# Reading a minibinder interface through its side chains

Our starting design is a helical, 92-residue minibinder set against a MIP18 family-like domain-containing protein from Thermoanaerobacter. Every structure and binding change here comes from computational prediction, not measurement.

Target: MESEEFLDFAPIKFVGIDDKEEQNRIIDVLMSVVDPEIGIDIINLGLVYEIHKEDNKLYIIMTLTALGCPLADVLSNEVKNEVLSIGDYSEVEVKIVYSPPWDHDRLSSFARMELGL

Starting binder: SDDEELIAFRYMLRMQKKNPEMMKSFLRHAGIDEDEAKKIIRKMNDQNAGKMSEKEKREFRDEMVEFIKKNKDKLFKGFKELVEDYERKKRQ

The binder's first helix lies across target Asn24, Asp28 and Met31 and reaches Phe110. Its second and fourth helices meet target Phe6 and Met113. Each mutant is made from, and compared with, the parent sequence: the best design so far.

## 1. Glu4Phe and Met22Arg

Would you keep the Glu4Phe, Met22Arg mutant or drop it?

Result: Drop it; predicted binding suffers. In the parent, binder Glu4 only grazes target Asn24, while Met22 rests against target Phe110 and Met113. The mutant cannot be placed reliably. Charge may suit that nonpolar patch poorly, but neither mutation is tested alone.

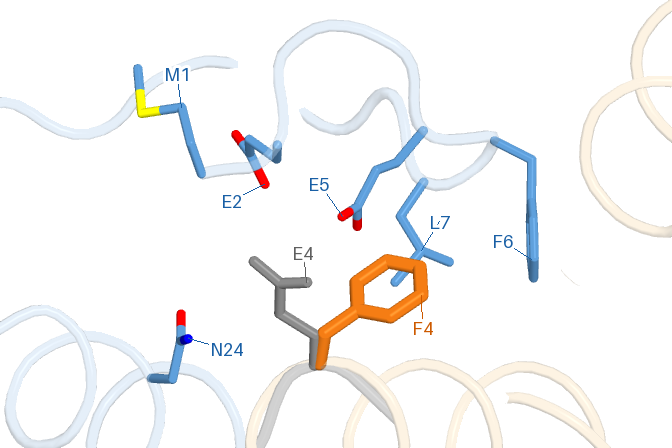
Glu4Phe overlaid on the parent's pose, with the old side chain gray, the new one orange and target residues, including Phe6 and Asn24, blue. Throughout, dashed lines are the polar contacts of just the one model drawn; the description keeps to bonds found in a majority of the models.

## 2. Asp3His and Tyr86Thr

Rank Asp3His with Tyr86Thr against the parent sequence: which should bind more strongly?

Result: The parent is predicted to bind more strongly. Its Asp3 sits near like-charged target Glu21, and its Tyr86 touches target Met113 and hydrogen-bonds to the Leu117 backbone. Threonine may be too short for that role, though the paired mutations and an uncertain pose leave the cause open.

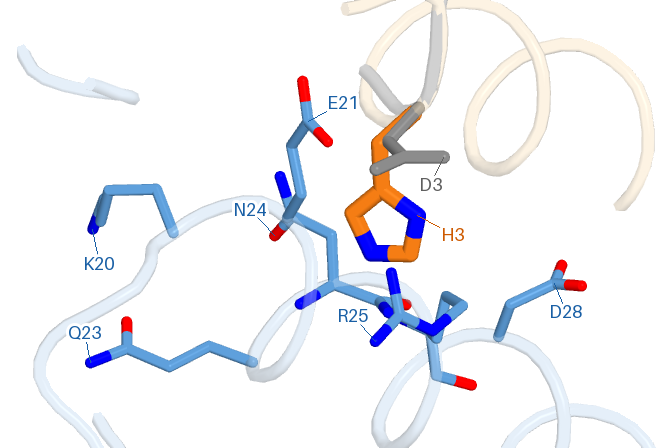
Asp3His overlaid on the parent's pose, near target Glu21 and Asn24.

## 3. Tyr11Val and Leu82Tyr

With Tyr11Val and Leu82Tyr, which way does binding move, if at all?

Result: Downward; modelled binding deteriorates. The parent's Tyr11 contacts target Leu7, Met31, Asn44 and Phe110, and its Leu82 meets target Met113. No dependable pose emerges for the mutant. Valine may leave a gap, tyrosine may crowd its neighbours, or both.

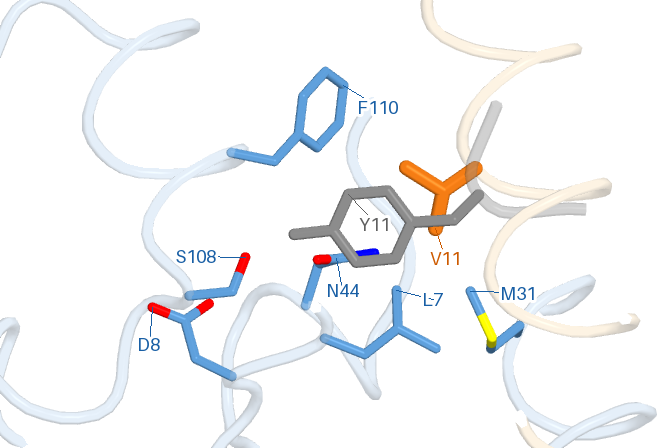
Tyr11Val overlaid on the parent's pose, near target Leu7, Met31 and Phe110.

## 4. Tyr11Phe

Would you keep Tyr11Phe or drop it?

Result: Keep it; predicted binding improves, making this the parent sequence. The ring retains target Leu7 and Phe110 but leaves Met31 and Asn44. Binder Lys18 also reaches target Phe110, while binder Ala8 loses target Phe6. Removing the hydroxyl plausibly spares the cost of burying a polar group.

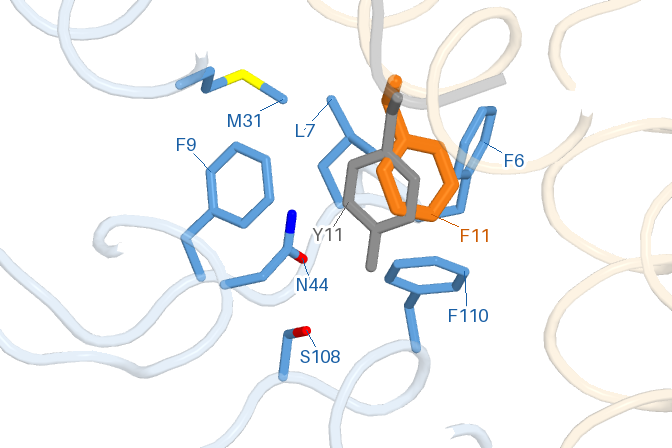
Tyr11Phe among target Leu7, Met31, Asn44 and Phe110.

## 5. Arg10Tyr

Which should bind more strongly, Arg10Tyr or the parent sequence?

Result: The parent, by a wide predicted margin. Its Arg10, on helix 1, forms a salt bridge with target Asp28 and leans on Met31. Tyrosine has no positive charge, which may explain why the mutant finds no convincing placement.

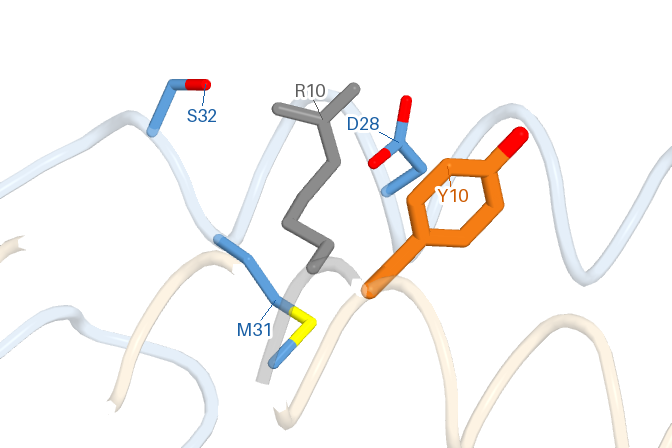
Arg10Tyr beside target Asp28, Met31 and Ser32.

## 6. Phe11Met

In which direction, if any, does Phe11Met shift binding?

Result: Neither; predicted binding is about the same, and Phe11 stays. Methionine keeps target Leu7 and Phe110 and adds Phe9, Met31 and Asn44. A flexible nonpolar chain apparently serves as well as a ring, and touching more residues need not help.

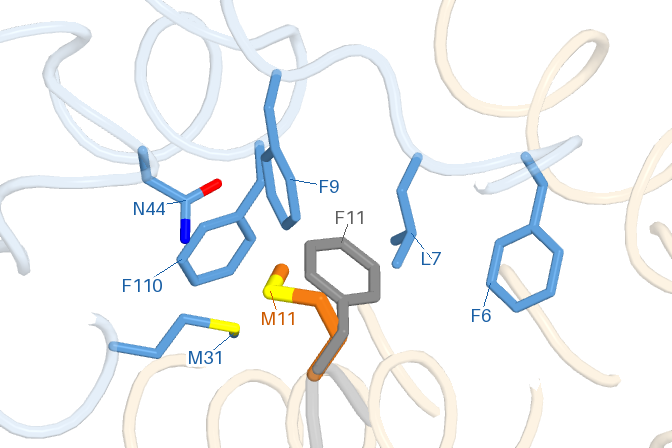
Phe11Met among target Leu7, Phe9, Met31 and Phe110.

## 7. Lys72Ala

Is Lys72Ala one to keep or to drop?

Result: Drop it; computed binding suffers badly. Binder Lys72, on helix 4, makes no lasting contact with the target, yet the mutant has no reliable pose. The contacts do not explain this loss.

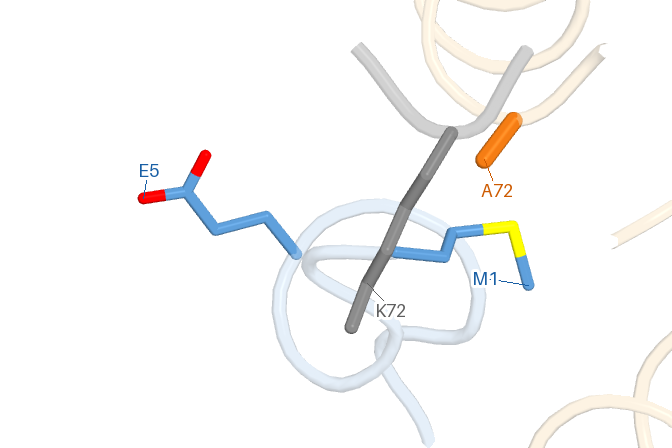
Lys72Ala with target Met1 and Glu5.

## 8. Leu75Tyr

How does Leu75Tyr rank against the parent sequence?

Result: The parent is expected to bind far more strongly. Its Leu75, on helix 4, nestles against Phe6 in a target loop. A larger, hydroxyl-tipped ring may not fit there, though the mutant's placement is too uncertain to confirm that.

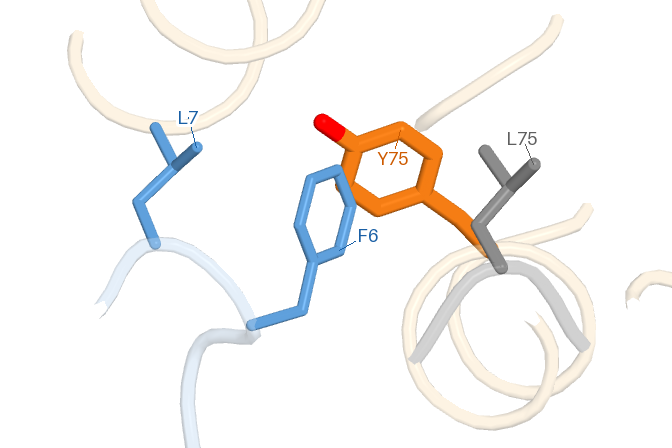
Leu75Tyr overlaid on the parent's pose, near target Phe6 and Leu7.

## 9. Phe79Tyr

Does Phe79Tyr move binding up, down or not at all?

Result: Up; predicted binding improves, and Tyr79 is carried forward. This helix 4 ring keeps target Phe6 and Ser109, gives up Met113 and gains a hydrogen bond to the Phe110 backbone. Binder Phe26 loses target Phe6. The added hydroxyl probably pays because it finds a partner.

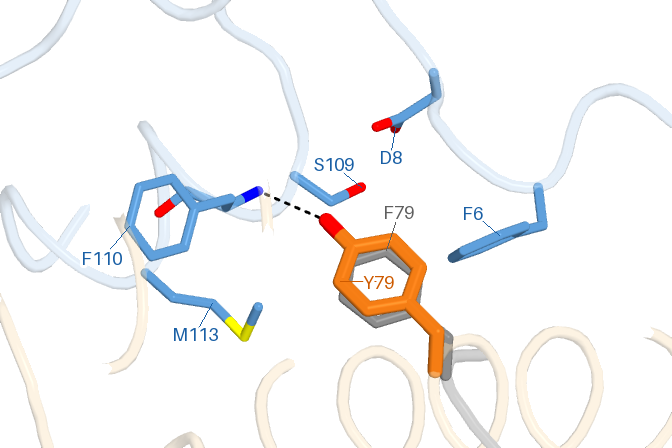
Phe79Tyr among target Phe6, Ser109, Phe110 and Met113.

## 10. Met22Ser

Would you keep Met22Ser or drop it?

Result: Drop it; modelled binding weakens. From helix 2, methionine covers target Phe110 and Met113, whereas serine only brushes Met113. Binder Val83 also loses that target methionine. A short polar side chain seems to leave this greasy patch poorly covered.

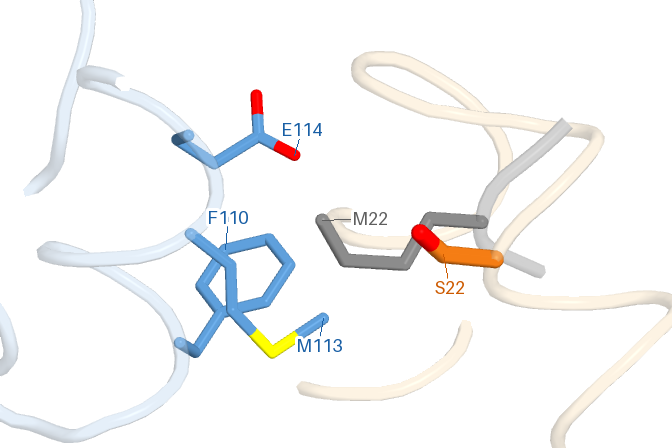
Met22Ser facing target Phe110, Met113 and Glu114.

## 11. Arg14Leu

Set Arg14Leu beside the parent sequence: which should bind more strongly?

Result: The mutant appears stronger in the prediction and becomes the parent. Binder Arg14, on helix 1, hydrogen-bonds to the backbone of target Met31, but its starting salt bridge with target Asp41 is already absent. Leucine packs against Met31 instead, suggesting that nonpolar contact is worth more here than an unpaired charge.

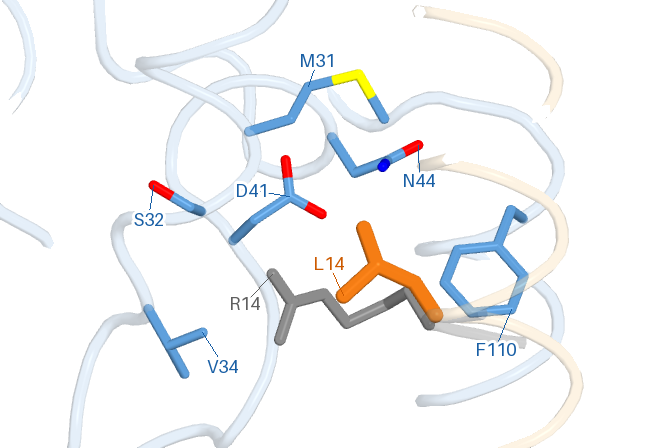
Arg14Leu near target Met31, Asp41 and Phe110.

## 12. Ile7Pro and Phe11Leu

Which way, if any, does binding go with Ile7Pro and Phe11Leu?

Result: Upward; computed binding improves, and both mutations join the parent sequence. At binder position 7, proline keeps target Asn24 and Ile27 and trades Phe9 and Asp28 for Leu7. Binder Leu11 holds target Leu7 and Phe110 but loses Met31, which the ring touches in this parent.

Nearby, binder Leu6 gains target Asp28 and binder Ala8 regains target Phe6. Proline is often tolerated near the start of a helix, so helix 1 may simply settle differently. Neither mutation can take the credit alone.

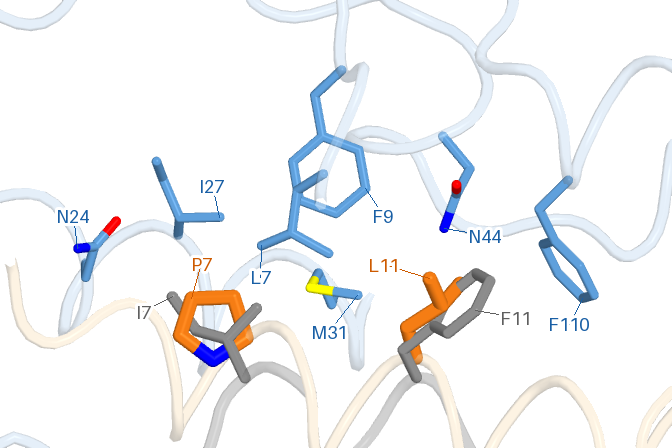
Ile7Pro and Phe11Leu with target Leu7, Asn24, Ile27 and Phe110.

## 13. Met22Lys

Should we keep Met22Lys or drop it?

Result: Drop it; predicted binding falls sharply. Binder Met22 lies on target Phe110 and Met113, while the mutant yields no trustworthy pose. Lysine has the length that serine lacks, so this site probably needs nonpolar character as well as reach.

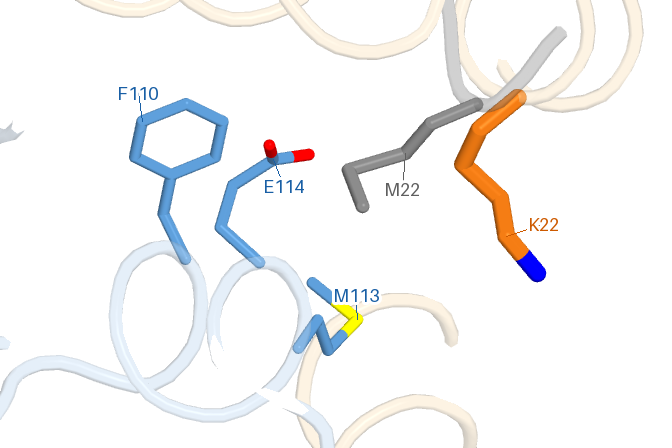
Met22Lys overlaid on the parent's pose, near target Phe110 and Met113.

## 14. Arg10Lys

Which ranks higher for binding, Arg10Lys or the parent sequence?

Result: Neither; they look equivalent in the prediction, so Arg10 remains. Lysine preserves the salt bridge to target Asp28 and the contact with Met31, adding hydrogen bonds to Ser32 and the Asp28 backbone. Taken with Arg10Tyr, this suggests that positive charge is what matters.

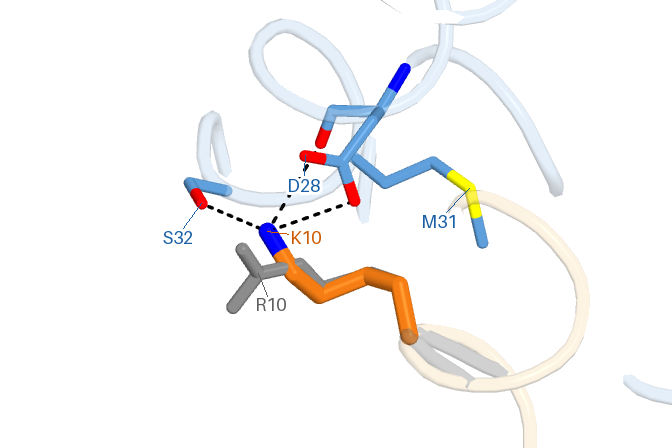
Arg10Lys beside target Asp28, Met31 and Ser32.

## 15. Asn19Val and Phe76Lys

For Asn19Val with Phe76Lys, what is the direction of any change?

Result: There is no clear change in modelled binding, and the parent stands. Valine removes a binder loop's hydrogen bond to target Glu114, which now pairs with binder Lys18. On helix 4, Phe76 touches target Glu4, Glu5 and Phe6; lysine keeps Phe6 and hydrogen-bonds to the Glu4 backbone. Gains and losses may cancel.

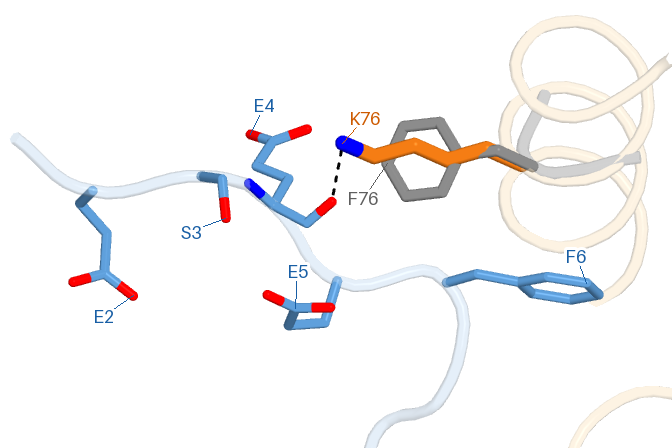
Phe76Lys alongside target Glu4, Glu5 and Phe6.

## 16. Asp3Gln

Would you keep Asp3Gln or drop it?

Result: Either way; predicted binding hardly shifts, and Asp3 stays. Glutamine removes the like-charge pairing with target Glu21, keeps the backbone hydrogen bond to target Asn24 and adds packing on Lys20 and Asn24. Perhaps repulsion costs little in this loop at the binder's tip.

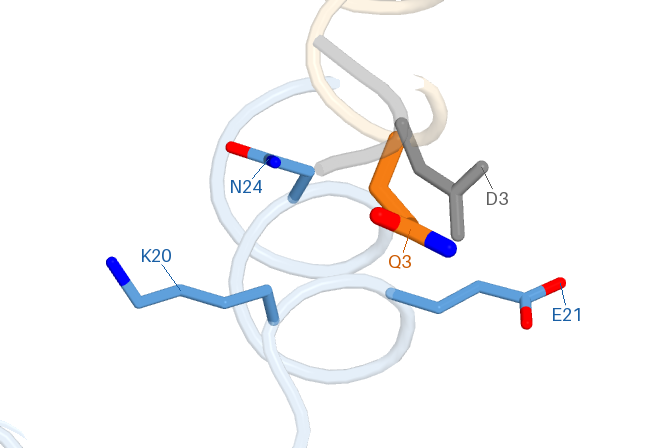
Asp3Gln near target Lys20, Glu21 and Asn24.

## What does this target want from a binder?

The best design carries Ile7Pro, Tyr11Leu (by way of phenylalanine), Arg14Leu and Phe79Tyr. It is predicted to bind far better than the start, with a confidently modelled interface.

Final binder: SDDEELPAFRLMLLMQKKNPEMMKSFLRHAGIDEDEAKKIIRKMNDQNAGKMSEKEKREFRDEMVEFIKKNKDKLFKGYKELVEDYERKKRQ

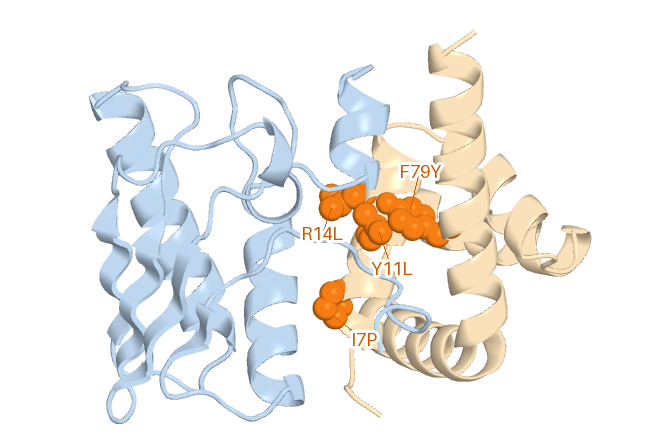
The final complex, with the target pale blue, the binder pale orange and side chains that differ from the start as orange spheres.

The predictions favor nonpolar cover for target Leu7, Met31, Phe110 and Met113. Binder Leu11, Leu14, Met15 and Met22 supply much of it, helped by Pro7, Leu82 and Val83. They also favor polar groups with definite partners: arginine or lysine at binder position 10 for target Asp28, and binder Tyr79 for the backbone of target Phe110. Binder Tyr86 and Lys90 likewise bond to the backbone of target Leu117.

The predictions argue against charged or small polar residues at binder position 22, tyrosine at 10 or 75, and alanine at 72, even though that last position has no steady hold on the target.